# A heavy/light antibody Fv against a DUF982 domain-containing protein

## The site and the starting interface

The target was a DUF982 domain-containing protein from the Rhizobium/Agrobacterium group; the chain used may be one domain of it. The site poses a mixed chemical problem. A helix rich in acids (E25, D26, D29, D32, E33) also exposes the aromatic F28, the basic R51 lies close by, and P35 and I36 form a greasy edge. A binder must answer negative charge and bare hydrophobic surface side by side.

Target sequence: MANTLFDKPLFVKTSRYVQELASLEDVFDFLDEWPIDKRGDTYEVLSKACRMAAQGIFPLPAIRENVRRFLLKERVLANIEEVPLFAGRTTDRNLGS

The starting binder was an antibody Fv. Its residues are numbered sequentially along each chain.

Starting binder, heavy then light chain: VH: QVQLQESGAELVRPGASVKLSCKASGYNSKNYYMNWVKQRPGQGLEWIGNIILSSGDTNYNQKFKDKATLTVDKSSNTAYIQLSSPTSEDSAVYYCTRSGERRSYWGQGTTLTVSA VL: DIQLTQSPALMSASPGEKVTMTCSASSSVDQLYWYQQKPRSSPKPWIYLTSNLQSGVPARFSGSGSGTSYSLTISSMEAEDAATYYCQQASPSSVTFGGGTKLELK

Computed backbone of the complex, before any changes:
């Protein structure tokens, strides 16, 4: 898989911080943390699409859009204006550090 | 950092029930499947089943349905496997593992020896 | 019930040789994973989703395949690569492992 980096990151708001999704790898890590009791049809379709992208079958920009729509539907999509400081790391980002 | 710490090695007599543990640390969420995997000496890996730490809901490999009981203690982030009526065929290393699409974490394994 | 058959069960390679091992599924699979296991150690995640190397896995490793036929390749054998390799498929409620390929340093 040659390039998994999105041209623009997506941001997920949580109860305590904002998580950056800049790549397909970040999306897999996010989906793995998604609550099991919320893993309905939309989650499964997105997960399958992401797996196909990892195998080179789906284009990355289409995956980014599908992830964006999922975050919007689940009401966890943040935009750049909702993030006071732009953070580059996804696994340990904390505004107060 | 995610770590899975399994209980120490066990030596039991046939028929004596045994309970092995796997304590998870380094996570904030309990919404994961914890899997149990058996490996007999010189043999491959067999999936026993899994359990959701937050709810206690289980899935079992049919082969192990009458042998293994999976439980959790949510307050201590600890998963358990209890083996009923152990025989020499139950002598193995037992792993706990927590896997997603990309990341996979494994305990160090617990060796169970069922004496002849 | 998906069965995974790994070939060969045992193989040897000298330093610098190319190594290829295979994993065949009884029916088409979506998610194929590889693990490396050394003696007295737990299996280590090695390759996820057919071809993606886990962090810290040397670039000499690669994975490929689709449908029912998958392979793991080492472009140039190193002594540290001697281990047993397992393939795995998973669904939310079911997991299957291959029987393993033991790779020895010649």

In the starting model, heavy Y33 and I52 covered target I36, and heavy N31 lay against P35. Heavy R102 and R103 formed salt bridges with D29, while heavy E101 paired with R51. Light Y48 and L49 met F28. Structures and outcomes alike were computed, and nothing here was measured in a laboratory.

## The heavy-chain third loop and the light-chain framework

Round 1 tested heavy G100->K. G100, in CDR-H3, made only slight contact with target D32. Under this mutation, predicted affinity for the target went down by a large margin, and the current lead stayed in place. The model gave no reliable placement for K100. An opposite charge near D32 might have seemed helpful, so the likelier problem is the bulk of lysine where glycine had no side chain.

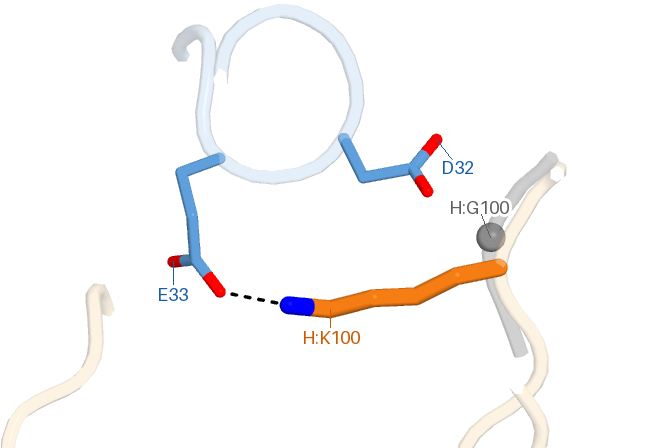
Close-up of heavy G100->K near target D32 and E33, with the old side chain in gray, the new one in orange and target residues in blue. Throughout, dashed lines are the polar contacts of just the one model drawn; the text goes by what most predictions agree on, which may be fewer bonds.

Round 2 combined heavy I52->L/light Y48->R. I52, in CDR-H2, covered target I36; Y48, a light-chain framework residue, lay against F28. The predicted consequence for complex formation was a large loss, and the lead was kept. Neither new residue had a dependable position. Replacing an aromatic ring with a charged chain beside F28 may have hurt, but the pair was not separated.

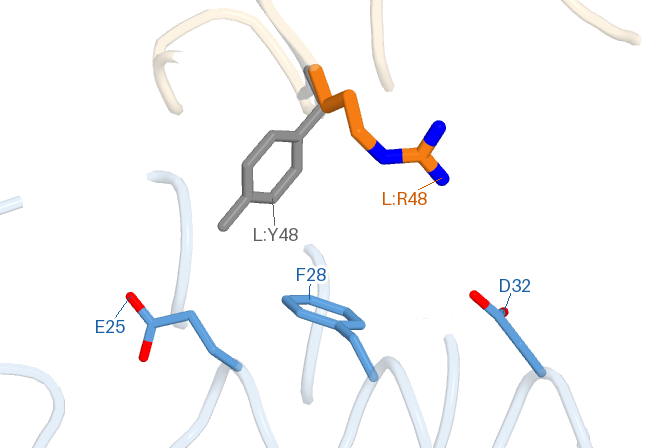
Close-up of light Y48->R, laid onto the earlier design's pose, with target E25, F28 and D32.

## The heavy-chain first loop

Round 3 tested heavy N31->I. N31, in CDR-H1, rested against target P35. Binding after this mutation was predicted to be far worse than that of the current lead, which was retained. No trustworthy pose emerged for I31. The contact with P35 does not explain this, since isoleucine is also able to meet a hydrophobic residue; the loss of a polar side chain is one possible cause.

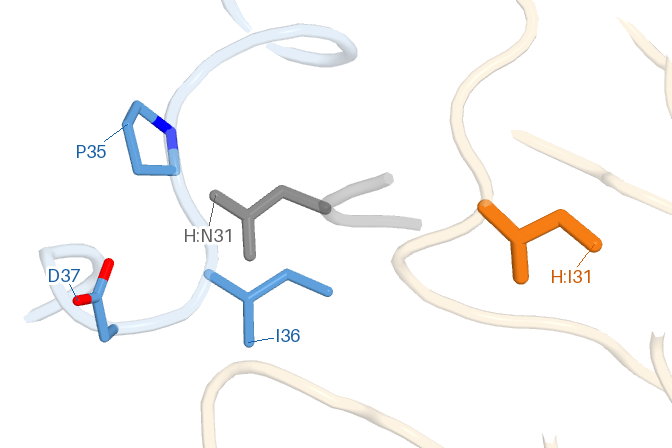
Close-up of heavy N31->I, laid onto the earlier design's pose, with target P35, I36 and D37.

Round 4 combined heavy Y27->R/Y33->F, both in CDR-H1. Y27 made marginal contact with target E33, and Y33 covered I36. Binding to the target was, tentatively, predicted to be sharply reduced, so the lead did not change. Both contacts were lost along with a credible complex. Phenylalanine keeps the ring that faced I36, which makes the loss hard to assign, and the contacts do not settle which mutation mattered.

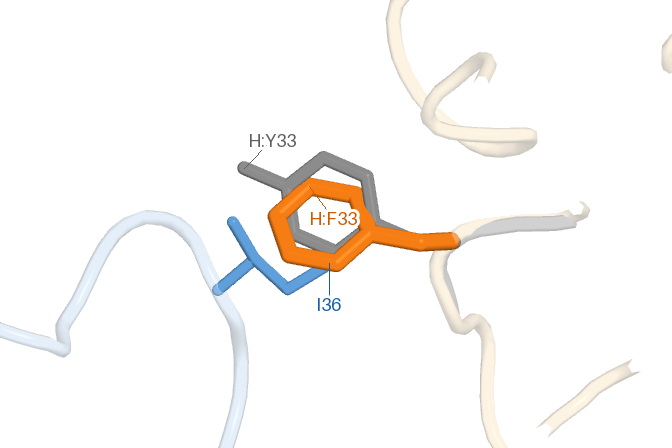
Close-up of heavy Y33->F, laid onto the earlier design's pose, with target I36.

## Arginines facing the acidic helix

Round 5 combined heavy R103->K/light N52->S. R103, in CDR-H3, lay against target D29 and formed a salt bridge with it; N52, in CDR-L2, only grazed M1 and A54. The variant was predicted to be neutral for binding, and the lead stayed as it was. K103 kept the salt bridge with D29, and S52 kept the same light touches. Retained positive charge probably accounts for the small effect.

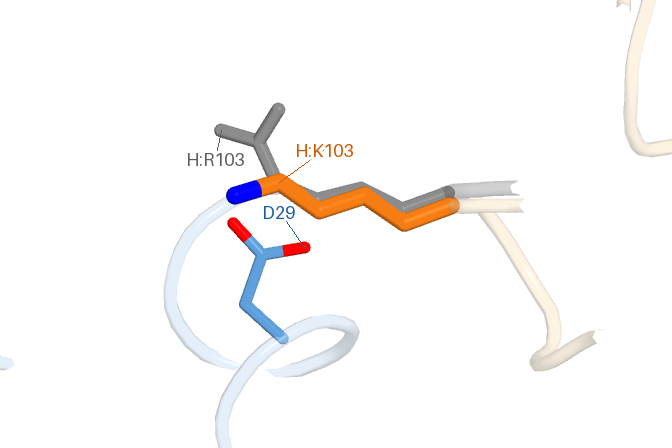
Close-up of heavy R103->K with target D29.

Round 6 combined heavy Y32->F/R102->S. Y32, in CDR-H1, had a faint contact with target I36; R102, in CDR-H3, lay against E25 and formed a salt bridge with D29. Under this pair, predicted affinity went up, and the double mutant became the current lead. F32 now brushed D32, and S102 sat against F28. Heavy N28 reached Y17, while heavy N31 and R98 reached E33. The smaller S102 may have let the loop sit closer, though the two mutations were not tested apart.

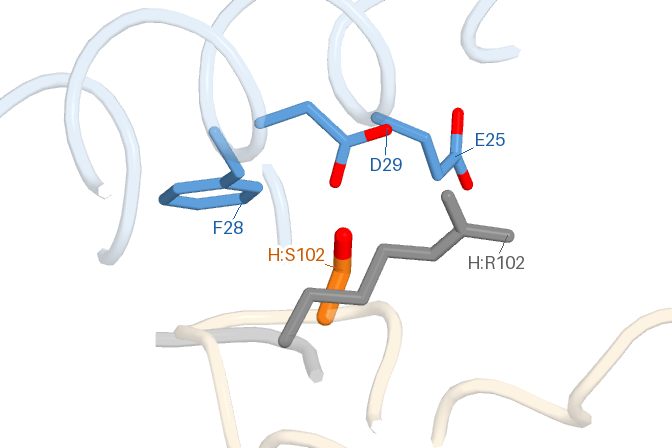
Close-up of heavy R102->S with target E25, F28 and D29.

Round 7 tested heavy R103->I in the new lead. There, R103 lay against target E25 and D29 and formed salt bridges with D26 and D29. The predicted consequence for complex formation was a large loss, and the mutation was not carried forward. I103 had no dependable placement. Isoleucine has no charge with which to answer these acids, which is the likely reason.

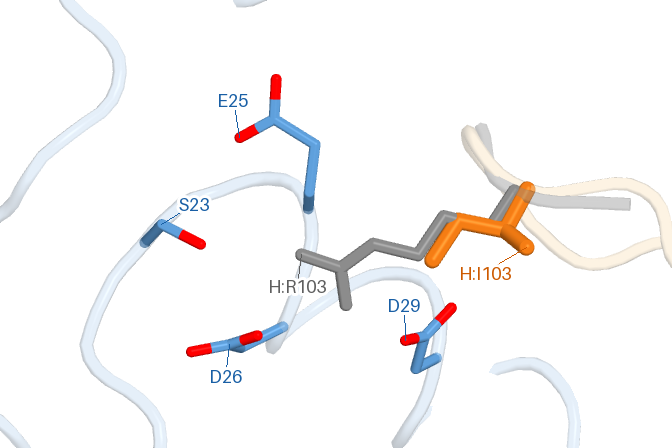
Close-up of heavy R103->I, laid onto the earlier design's pose, with target S23, E25, D26 and D29.

## The outer edge of the first loop

Round 8 combined heavy N28->Y/light V95->I. N28, in CDR-H1, contacted target Y17, including a side-chain hydrogen bond, and its backbone bonded to E33. V95, in CDR-L3, had no steady target contact. Binding was predicted to be better than that of the current lead, and both mutations were carried forward. Y28 moved to Q19 and kept its backbone bond to E33; I95 still touched nothing on the target. Heavy R98 and Y105 gained hydrogen bonds to D29, R98 to its backbone. The larger surface of tyrosine may have helped, but the credit remains shared.

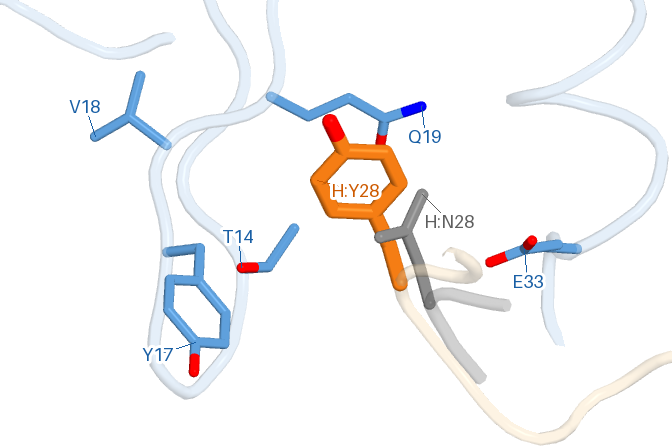
Close-up of heavy N28->Y with target T14, Y17, V18, Q19 and E33.

## Charge and aromaticity around E25, D26 and D29

Round 9 combined heavy Y27->N/R103->A. Y27 still made slight contact with target E33, and R103 held its salt bridges with D26 and D29. Binding to the target was, tentatively, predicted to be greatly reduced, leaving the lead unchanged. Neither replacement was placed with confidence. Alanine removes the positive charge facing the acids, a probable contributor, although Y27->N may have added to the damage.

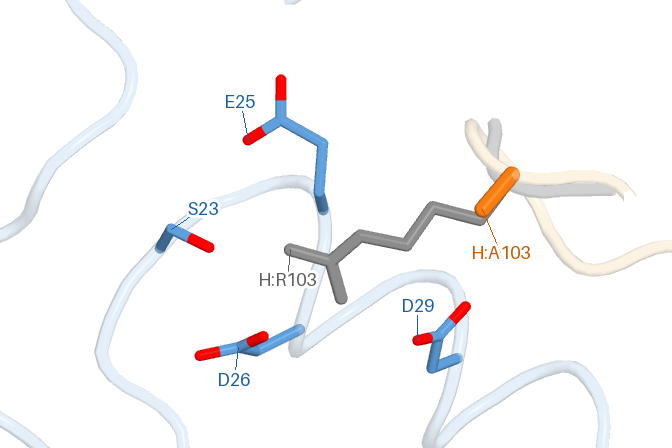
Close-up of heavy R103->A, laid onto the earlier design's pose, with target S23, E25, D26 and D29.

Round 10 tested light Y48->K. In this lead, Y48 lay against target E25 and hydrogen-bonded to it. The variant was predicted to be strongly destabilizing for binding, and the lead was kept. The model offered no convincing position for K48. Since lysine could in principle pair with E25, charge alone does not explain the result; the loss of the aromatic ring is the more plausible cause.

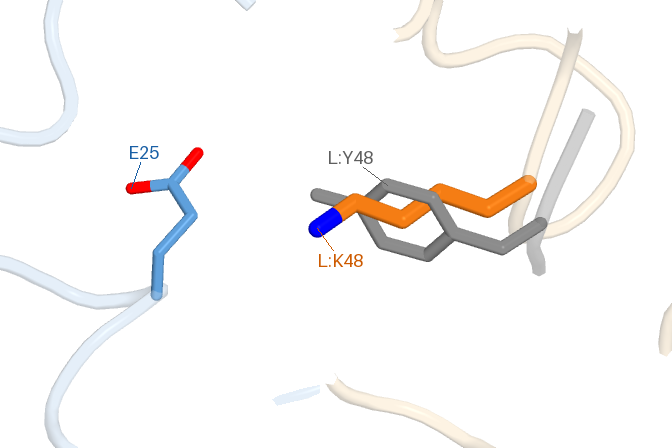
Close-up of light Y48->K with target E25.

Round 11 tested heavy R103->K alone. R103 touched target E25 and D29 and bridged to both D26 and D29. Under this mutation, predicted affinity went down, plainly but without the collapse seen with isoleucine, and the lead stayed. K103 kept D29 but lost E25 and D26. The D29 hydrogen bonds of heavy R98 and Y105 also vanished, as did light N52's contact with A54. Lysine probably serves fewer acids at once than arginine, which would matter more here than in the starting design, where R103 engaged only D29.

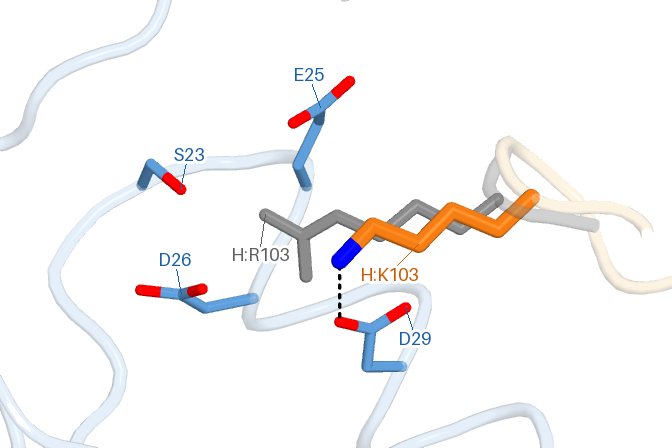
Close-up of heavy R103->K with target S23, E25, D26 and D29.

Round 12 combined heavy S102->Y/R103->K. S102 sat against target F28, and R103 spanned the acids as before. The predicted consequence for complex formation was a large loss, so neither mutation was kept. No reliable pose was found for the pair. Because R103->K alone had cost less, the bulk of Y102 may have added to the harm.

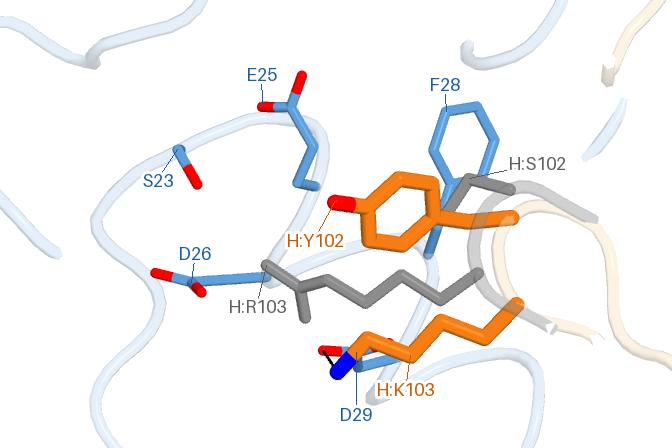
Close-up of heavy S102->Y/R103->K with target S23, E25, D26, F28 and D29.

Round 13 returned to heavy R103->I, now in the lead carrying Y28. R103 again contacted target E25 and D29, with salt bridges to D26 and D29. Binding was predicted to be far worse than that of the current lead, which remained. I103 once more lacked a credible placement, consistent with a need for positive charge here.

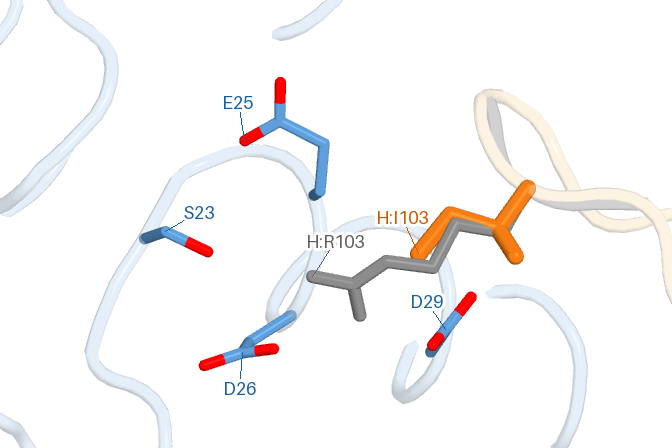
Close-up of heavy R103->I, laid onto the earlier design's pose, with target S23, E25, D26 and D29.

## The core of the heavy-chain third loop

Round 14 tested heavy E101->I. E101, in CDR-H3, lay against target F28, formed a salt bridge with R51 and made a backbone hydrogen bond to D32. Binding to the target was, tentatively, predicted to be improved, and I101 entered the lead. I101 met both F28 and R51 and kept the backbone bond. Heavy Y28 added contact with Y17, and heavy N31 gained hydrogen bonds to E33's backbone and to R39, while R98 and Y105 lost theirs to D29. A hydrophobic side chain probably suits F28 better than a charged one, enough to offset the lost salt bridge.

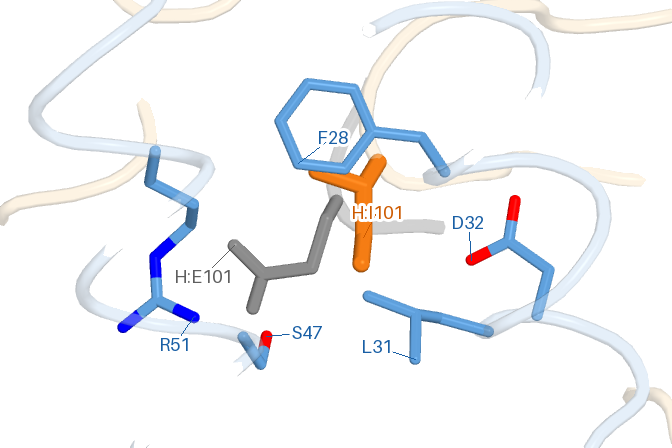
Close-up of heavy E101->I with target F28, L31, D32, S47 and R51.

Round 15 combined heavy S99->I/light A90->S, in CDR-H3 and CDR-L3. Neither original residue had a steady target contact. The pair was predicted to be stabilizing for binding, and both mutations were carried forward. The new residues did not touch the target either. Elsewhere, heavy F32 reached E33, and R98 and Y105 regained their hydrogen bonds to D29, while N31 lost its bond to E33's backbone. Any benefit was presumably indirect, and its source is unresolved.

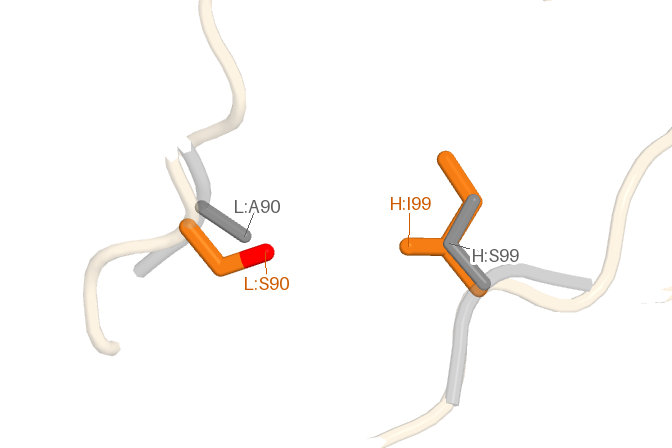
Close-up of heavy S99->I/light A90->S, with no target residue close enough to be drawn.

## The light-chain loops and the heavy-chain rim

Round 16 combined light Q31->L/N52->Y. Q31, in CDR-L1, lay against target R51; N52, in CDR-L2, touched A54. Under this pair, predicted affinity went down by a large margin, and the lead was retained. L31 still met R51, and Y52 reached M1, T4 and A54. Heavy R98 lost its bond to D29's backbone, and light L49 lost R51. These modest losses do not explain so large a drop.

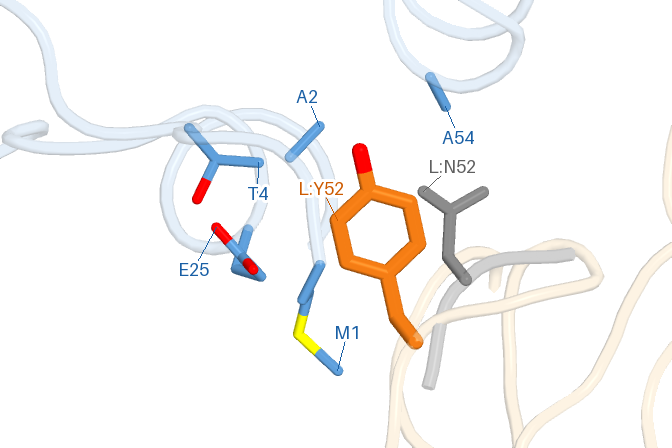
Close-up of light N52->Y with target M1, A2, T4, E25 and A54.

Round 17 combined heavy Y28->T/R103->K. Y28 covered target Y17 and Q19, with a backbone bond to E33; R103 touched E25 and bridged to D26 and D29. The predicted consequence for complex formation was a loss, and the lead was unchanged. The binder shifted on the target. T28 only skimmed E33, K103 kept just the D29 salt bridge, and heavy N31 and F32 lost E33. Threonine's smaller surface and lysine's narrower reach across the acids may both have contributed.

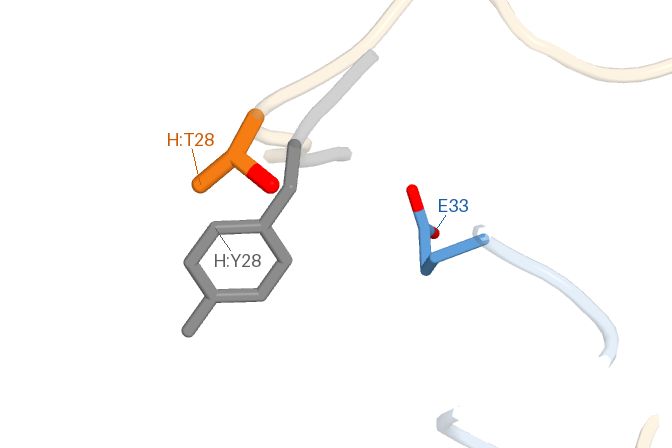
Close-up of heavy Y28->T, with the old binder laid onto the new pose, and target E33.

## The best design and what the site wants

The best design was the lead set in round 15. It carried heavy N28->Y/Y32->F/S99->I/E101->I/R102->S and light A90->S/V95->I, and was predicted to be far better than the starting binder.

Best design, heavy then light chain: VH: QVQLQESGAELVRPGASVKLSCKASGYYSKNFYMNWVKQRPGQGLEWIGNIILSSGDTNYNQKFKDKATLTVDKSSNTAYIQLSSPTSEDSAVYYCTRIGISRSYWGQGTTLTVSA VL: DIQLTQSPALMSASPGEKVTMTCSASSSVDQLYWYQQKPRSSPKPWIYLTSNLQSGVPARFSGSGSGTSYSLTISSMEAEDAATYYCQQSSPSSITFGGGTKLELK

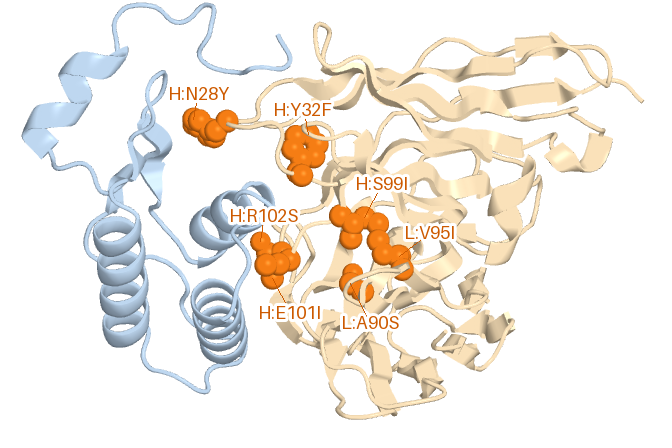
The whole final complex, with the target in pale blue, the binder in pale orange and the side chains that differ from the start shown as orange spheres.

The predictions favor a positive charge at heavy 103, facing target E25, D26 and D29. Arginine is the safer choice: lysine was tolerated early but cost affinity once arginine engaged several acids, and isoleucine failed twice. At heavy 101, a hydrophobic side chain against F28 was favored over glutamate. Heavy 100 is best left as glycine, and a small residue at 102 looks prudent, though both tests there were paired.

In the first heavy loop, asparagine at 31 should stay. Tyrosine at 28 is favored over asparagine or threonine, with the doubt that each comparison included a second mutation. Light Y48 should remain aromatic, because lysine failed alone and arginine failed in a pair. Changes at heavy 27, 33 and 52 and at light 31 and 52 came only in combinations, so caution there is sensible but unproven. Finally, heavy 99 and light 90 show that residues without target contact may still matter.